# Shaping a nanobody against Oxiana weak toxin

Oxiana weak toxin is a small, disulfide-rich protein from the venom of a Naja cobra. The site considered here spans several of its strands and the loops around them.

Target sequence: LTCLICPEKYCNKVHTCRNGEKICFKKFDQRKLLGKRYIRGCAATCPEAKPREIVECCSTDKCNH

Starting nanobody: EVQLVESGGGLVQPGGSLRLSCAASGRTSGILINGWFRQAPGKGRELVASILASNGVTYYPDSVEGRFTISRDNAKRMVYLQMNSLRAEDTAVYYCAALVRLPSGPHEDYWGQGTQVTVSS

The two are predicted to dock like this:
């Protein structure tokens, strides 16, 4: 599985997930619509969202655009 | 695509109230966050309210907390900004915005054209 890892909106950097990491995720903060910084990566399970966060998870290569 | 159109701006006295409306059309089911921004002359655009589509959690910066309220009417595809206790420093062009999940590719920001709010005696 490969996941995107850039903090920018448009992303072309990838990371090959480690053994046991079955999903890609992307999370971001509702307070920062302009100039937002994404957190993208691999995980074993979908990370929990904090109250002002949106977390999105997917399981195909580079799906966390 | 999502189209956003603001309305309700105008001239109001200090201490007054104004309600802005934002009509959304197009592929609105993908909206993740609705927001209101403002831009005063010579300044950058700043967030003044946002609301998560999934759970309705709101955020306001300190400069407007307690005075501004964002709300949604999903049936009418409307987002509102109620502005109370207006001050001269609230004078700006106000923009509604939406972050939208697309079927593929990165999420996209959509913006309205802006509506002028002027607070002056």
């Amino acid at each position: 599985l490969t996941c995107l890892i850039c903090p920018e909106k448009y992303c072309n950097k990838v990371h090959t997930c480690r053994n046991g990491e079955k999903i890609c995720f992307k999370k971001f903060d509702q307070r920062k619509l302009l100039g937002k910084r994404y957190i993208r990566g691999c995980a074993a399970t979908c990370p929990e969202a904090k109250p002002r966060e949106i977390v999105e998870c997917c399981s195909t290569d580079k799906c966390n655009h | 695509e999502v189209q956003l159109v603001e309305s309700g701006g105008g001239l109001v006295q200090p201490g007054g109230s104004l309600r802005l409306s934002c009509a959304a059309s197009g592929r609105t089911s993908g909206i993740l966050i609705n927001g209101w921004f403002r831009q005063a002359p010579g300044k950058g655009r700043e967030l003044v309210a946002s609301i998560l589509a999934s759970n309705g959690v709101t955020y306001y910066p300190d400069s407007v907390e307690g005075r501004f309220t964002i709300s949604r009417d999903n049936a009418k595809r409307m987002v509102y900004l109620q502005m109370n206790s207006l001050r001269a420093e609230d004078t700006a062009v106000y923009y509604c915005a939406a972050l939208v999940r697309l079927p593929s590719g990165p999420h996209e920001d959509y913006w309205g054209q802006g509506t002028q709010v002027t607070v002056s005696s």

The target's strands present K26, F28, I54 and E56, while its loops supply Q30, L33 and several basic residues. Numbering runs sequentially along each chain, without an antibody scheme.

All structures and binding changes are computed predictions, not measurements. Each mutant is compared with the parent sequence, the best design so far, and its mutations are kept only if it does better.

## I33→L

What does I33→L do to binding? It greatly improves the prediction. In CDR1, isoleucine rests against target F28, Q30, L33 and I54, whereas leucine keeps only Q30 and L33. Elsewhere, binder L47 reaches target L33 and binder H107 hydrogen-bonds to target Y38, though other polar CDR3 contacts disappear. Leucine branches farther from the backbone, which may let the surfaces settle better. This mutant becomes the parent sequence.

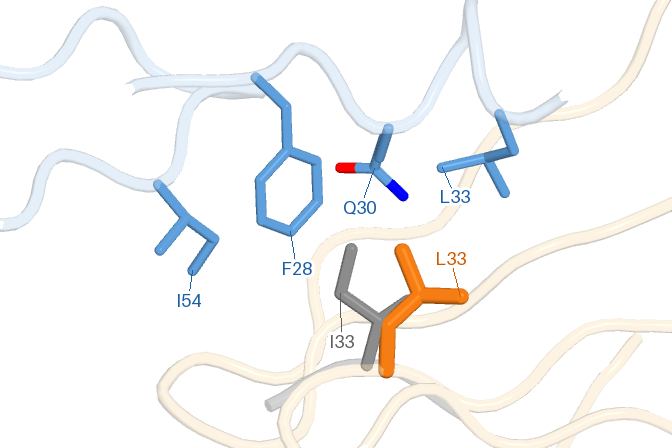
I33→L, with the old side chain gray, the new one orange, and target F28, Q30, L33 and I54 blue. Here and below, any dashes link polar atoms that lie close in one sampled model; only those that persist from model to model count as bonds in the text.

## R101→N

How does R101→N fare against the parent sequence? It is predicted to fare worse. The CDR3 arginine forms a salt bridge with target E56. Asparagine, shorter and uncharged, hardly reaches that glutamate, which probably explains the loss.

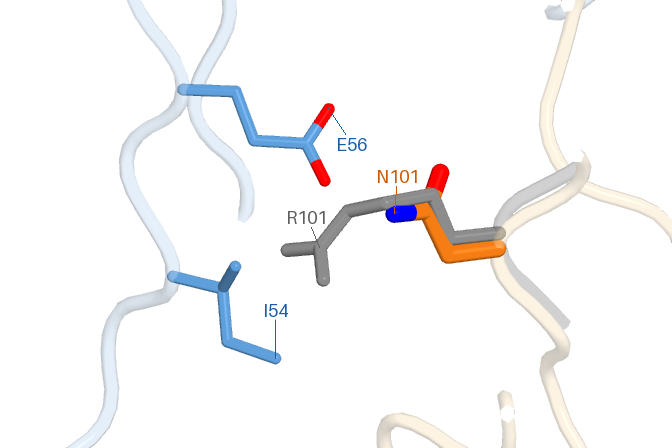
R101→N beside target I54 and E56.

## L33→R/P106→L

Is L33→R/P106→L a neutral change? No, it is predicted to be very detrimental. In the parent sequence, binder L33 meets target Q30 and L33, and CDR3's P106 meets target Y10 and H65. The mutant cannot be placed reliably. Burying a charge at position 33 could be costly, but either mutation may be responsible.

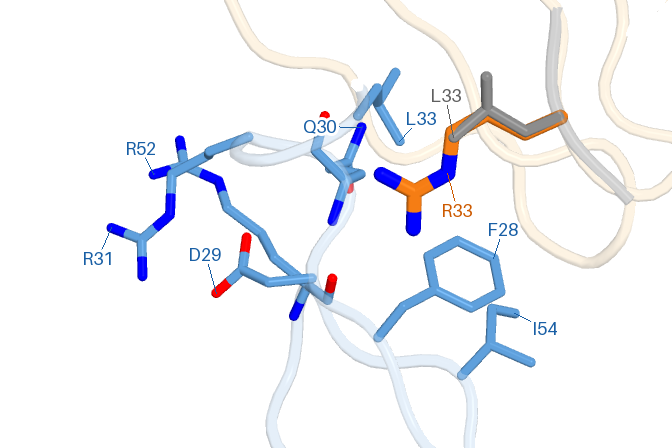
L33→R laid onto the parent pose, near target F28, Q30, L33 and I54.

## L33→I/A53→V

Does L33→I/A53→V weaken or strengthen the association? It sharply weakens the modelled association. Isoleucine regains target F28 and I54, while binder H107 loses its hydrogen bond to target Y38. CDR2 position 53 makes no lasting contact either way. The result fits the earlier preference for leucine, although valine may contribute.

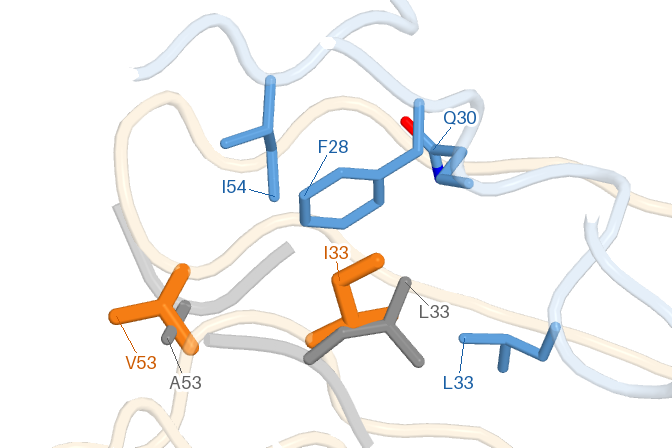
L33→I/A53→V with target F28, Q30, L33 and I54.

## L33→M/L52→Y

How would you rate L33→M/L52→Y? Very harmful, by prediction. Binder L33 and CDR2's L52 both touch target Q30, and L52 also lies against target R52 and I54. A flexible methionine and a bulky tyrosine may fit poorly here, but no dependable arrangement emerges to show why.

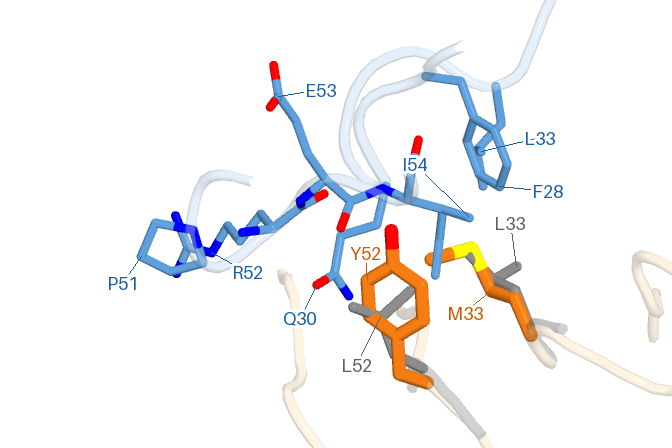
L33→M/L52→Y laid onto the parent pose, near target Q30, L33, R52 and I54.

## L52→K/Y59→K

What happens to binding with L52→K/Y59→K? It is predicted to suffer badly. Lysines replace the CDR2 side chains that cover target Q30, R31, R52 and I54, and the binder's placement becomes uncertain. Lost packing and repulsion from the target's arginines are both plausible causes.

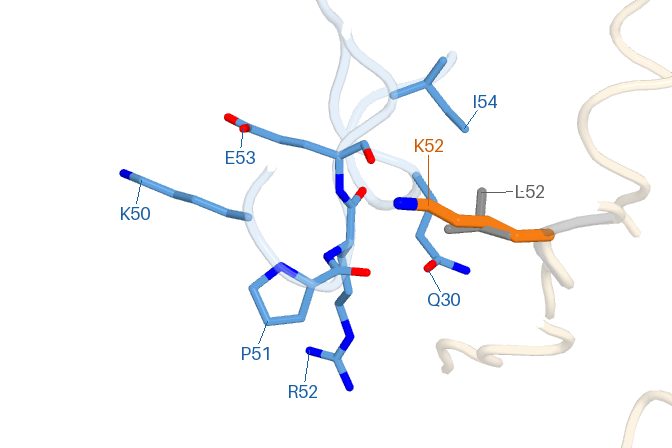
L52→K laid onto the parent pose, near target Q30, R52 and I54.

## S54→R/T58→R

How does S54→R/T58→R compare with the parent sequence? It is expected to bind better. In CDR2, S54 only grazes target I54, whereas arginine packs against it and hydrogen-bonds to the backbone of target K50 and E53. Binder position 58 stays marginal. Arginine's reach and hydrogen-bond donors suit exposed backbone carbonyls, though neither mutation is tested alone. Both are carried forward.

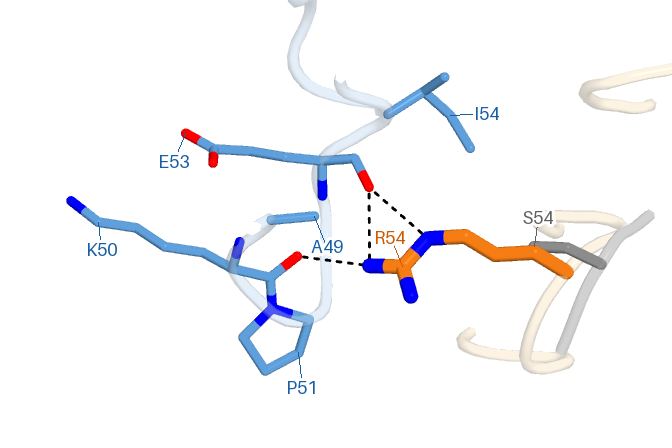
S54→R beside target K50, E53 and I54.

## D109→M

Is D109→M neutral for binding? No, it is computed to be detrimental. The CDR3 aspartate pairs with target R37, while methionine merely brushes target L33 and R37. Binder L99 also loses its contact with that arginine. Charge pairing seems more useful here than hydrophobic surface.

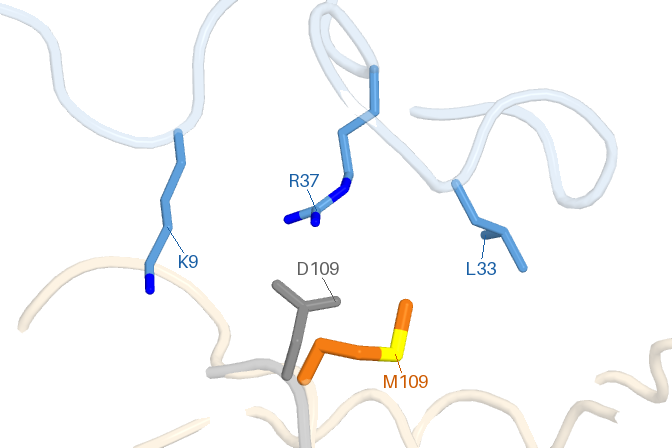
D109→M with target K9, L33 and R37.

## I51→M/E108→D

Does I51→M/E108→D tighten or loosen binding? It loosens it, in the prediction. Binder position 51 still scarcely meets target Q30, and the shorter acid at 108 preserves the salt bridge to target K9. Binder L99 loses target R37, but the contacts at the mutated positions do not explain the decline.

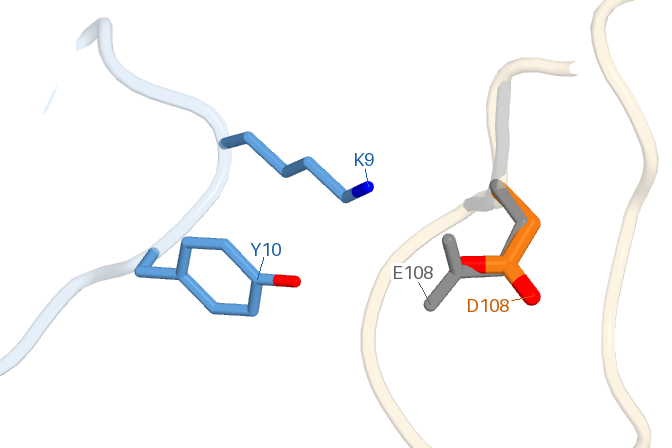
E108→D beside target K9 and Y10.

## H107→Y

What is your verdict on H107→Y? The predicted harm is large. The CDR3 histidine nestles among target K26, F28 and Y38 and hydrogen-bonds to Y38 and E56. Tyrosine keeps the bond to E56 but loses the bond to Y38 and the packing with F28. The smaller ring, with its two nitrogens, appears better matched to this niche.

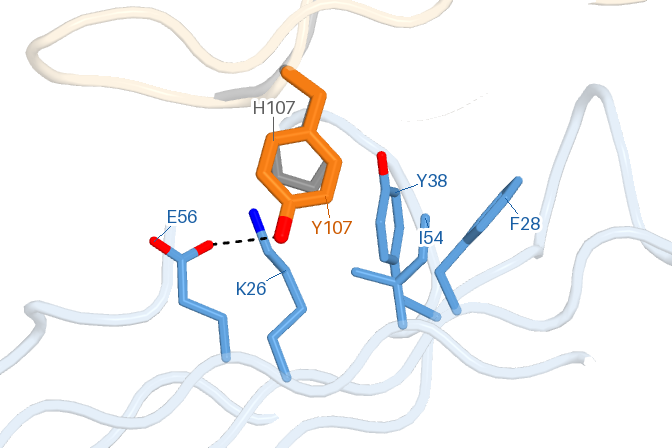
H107→Y among target K26, F28, Y38 and E56.

## R54→I/G105→K

What does R54→I/G105→K do? It impairs predicted binding. Isoleucine's side chain cannot make arginine's hydrogen bonds to the target backbone, and CDR3 position 105 only skims target H65 before and after. The lost bonds are a likely cause, although the lysine cannot be excluded.

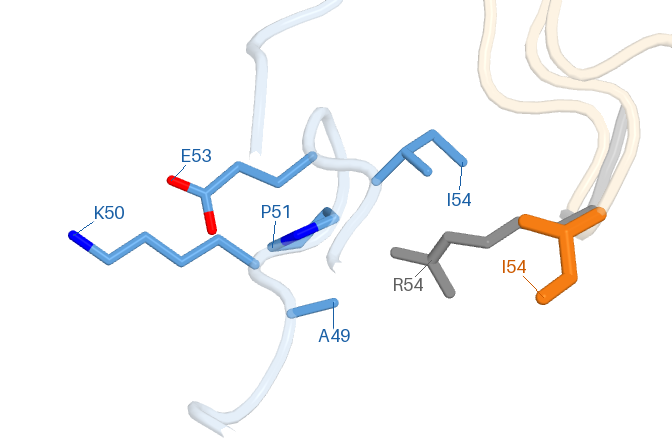
R54→I near target K50, E53 and I54.

## L32→W/R101→K

How does L32→W/R101→K fare? Far worse, as modelled. Tryptophan gives a peripheral CDR1 position contacts with target F28, I54 and E56, and lysine retains the E56 salt bridge. Yet binder R54, L99 and H107 each lose some packing, suggesting that the pair unsettles the surrounding interface.

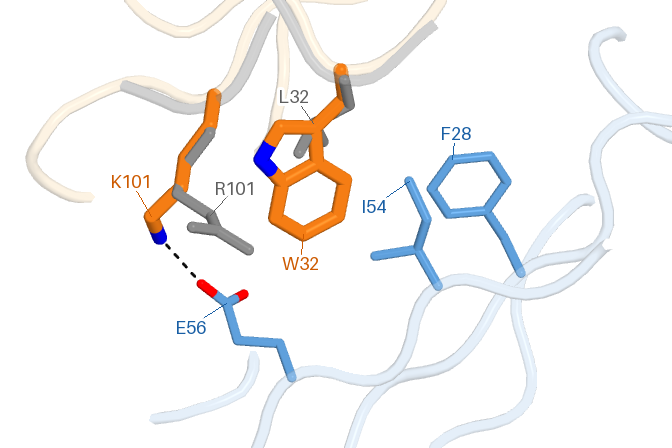
L32→W/R101→K with target F28, I54 and E56.

## L33→V/R54→S

Does L33→V/R54→S leave binding unchanged? No, it is expected to be detrimental. Valine trades target Q30 for F28, and serine gives up arginine's hold on the target backbone. Either could matter, and new packing by binder L32 apparently does not compensate.

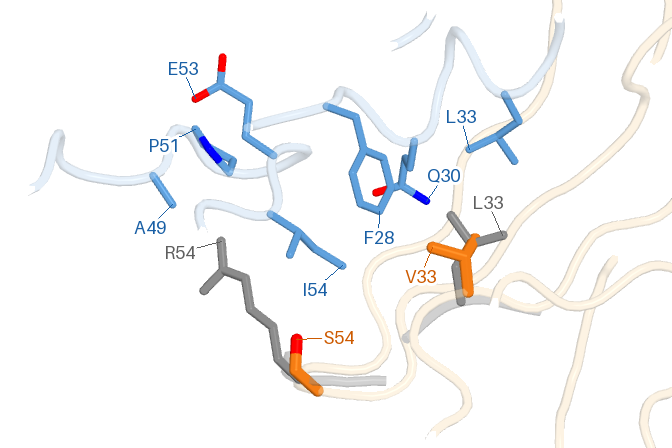
L33→V/R54→S with target F28, Q30, L33 and E53.

## L52→F

Does L52→F weaken or strengthen the association? It is predicted to weaken it greatly. Phenylalanine keeps leucine's partners and adds target F28 and E53, but binder R54 loses its backbone hydrogen bonds and its packing. The ring seems to gain contact at its neighbor's expense.

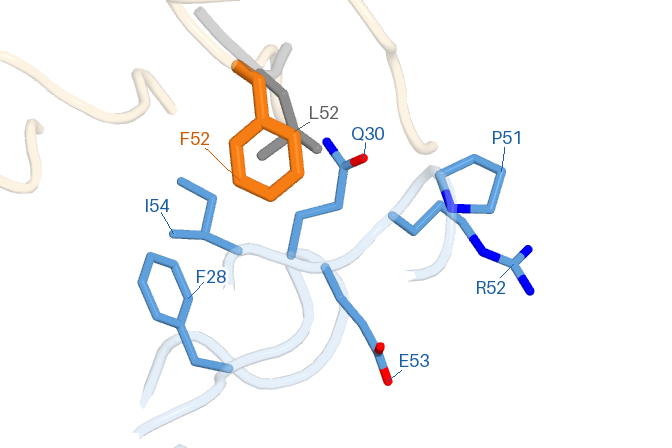
L52→F among target F28, Q30, R52, E53 and I54.

## L33→Y/V57→S

How should we rate L33→Y/V57→S? Very harmful, computationally. Tyrosine touches the same residues as leucine, and the CDR2 serine adds a hydrogen bond to target Q30. However, binder R54, L99 and H107 lose packing with target I54, R37 and F28, respectively. Perhaps the larger ring props the surfaces apart, but its effect is not isolated.

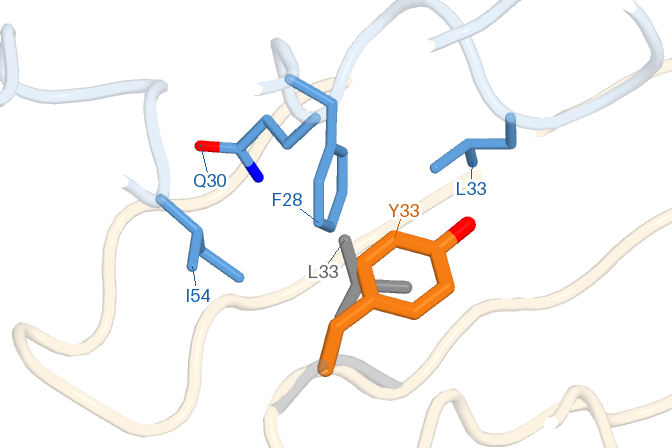
L33→Y beside target F28, Q30, L33 and I54.

## L52→Q/H107→R

How does binding respond to L52→Q/H107→R? It falls steeply in the prediction. Glutamine hydrogen-bonds to target Q30 and the P51 backbone, while binder R54 loses its own backbone bonds. Arginine at 107 finds no steady partner, so histidine's whole network disappears. These losses probably outweigh the new bonds.

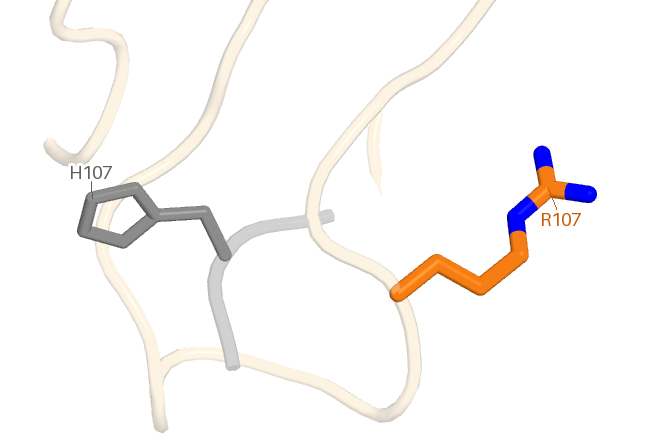
H107→R, with the parent binder laid onto the mutant's pose.

## S50→P/P106→R

How does S50→P/P106→R stand against the parent sequence? It is predicted to bind better. In CDR2, proline replaces serine's hydrogen bonds to target Q30 with packing. In CDR3, position 106 leaves target K9 and Y10 for H65, and binder G105 gains a backbone hydrogen bond to target K26. Stiffening CDR2 or freeing CDR3 might help, but their effects cannot be separated. Both mutations join the parent sequence.

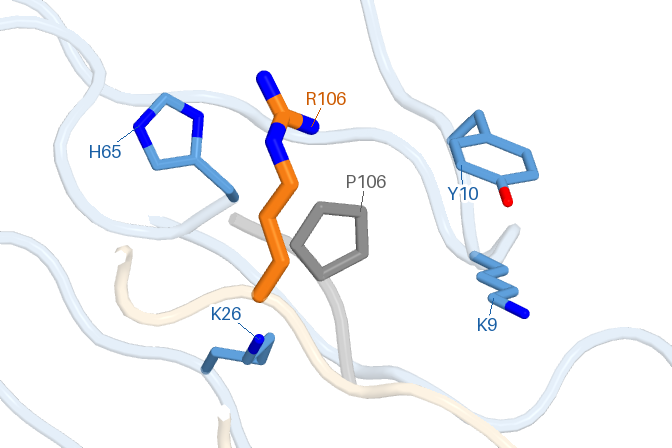
P106→R with target K9, Y10, K26 and H65.

## L32→I/L52→A

Is L32→I/L52→A neutral? No, it is predicted to be strongly detrimental. Binder position 32 stays peripheral, but alanine loses target R52 and I54 and hardly reaches Q30. Binder R54 again lets go, suggesting that leucine at 52 helps to position it.

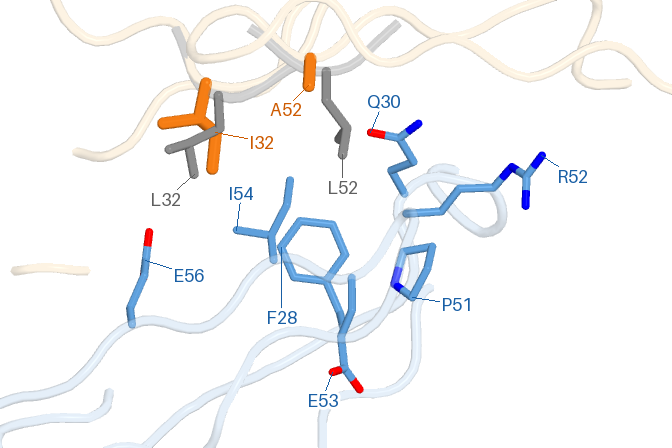
L32→I/L52→A with target F28, Q30, R52 and I54.

## The resulting design

The best design carries I33→L/S50→P/S54→R/T58→R/P106→R. It is predicted to bind far better than the starting nanobody, with a confidently modelled interface.

Final sequence: EVQLVESGGGLVQPGGSLRLSCAASGRTSGILLNGWFRQAPGKGRELVAPILARNGVRYYPDSVEGRFTISRDNAKRMVYLQMNSLRAEDTAVYYCAALVRLPSGRHEDYWGQGTQVTVSS

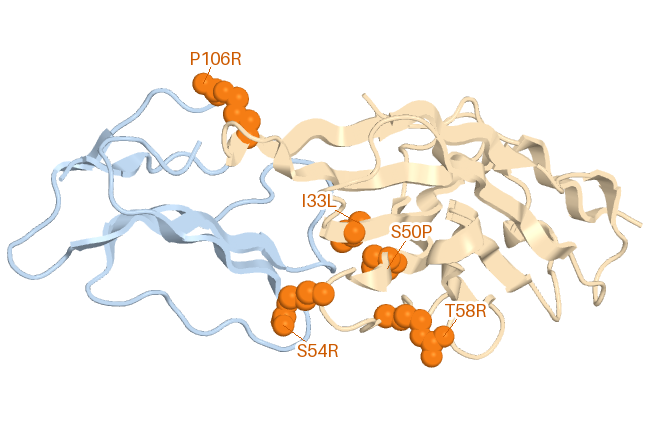
The final complex, with the target pale blue, the binder pale orange and the changed side chains as orange spheres.

## What this target wants

The predictions favor medium-sized aliphatic side chains around target Q30, specifically leucine at binder positions 33 and 52. Binder Y59 and framework F37 and L47 extend that packing along the same target loop, although the framework positions are untested.

Around this core, they favor specific polar partners on the binder: H107 for target Y38 and E56, R101 for target E56, D109 for target R37, and probably R54 for the target backbone at K50 and E53. Binder E108 pairs with target K9. The binder's P50, R54, R58 and R106 are supported only by paired mutations.

They disfavor removing the charges at binder positions 101 and 109, enlarging H107, or replacing either central leucine. Extra contact is no guarantee of better predicted binding here, since a bulky ring can touch more of the toxin while its neighbors lose their hold.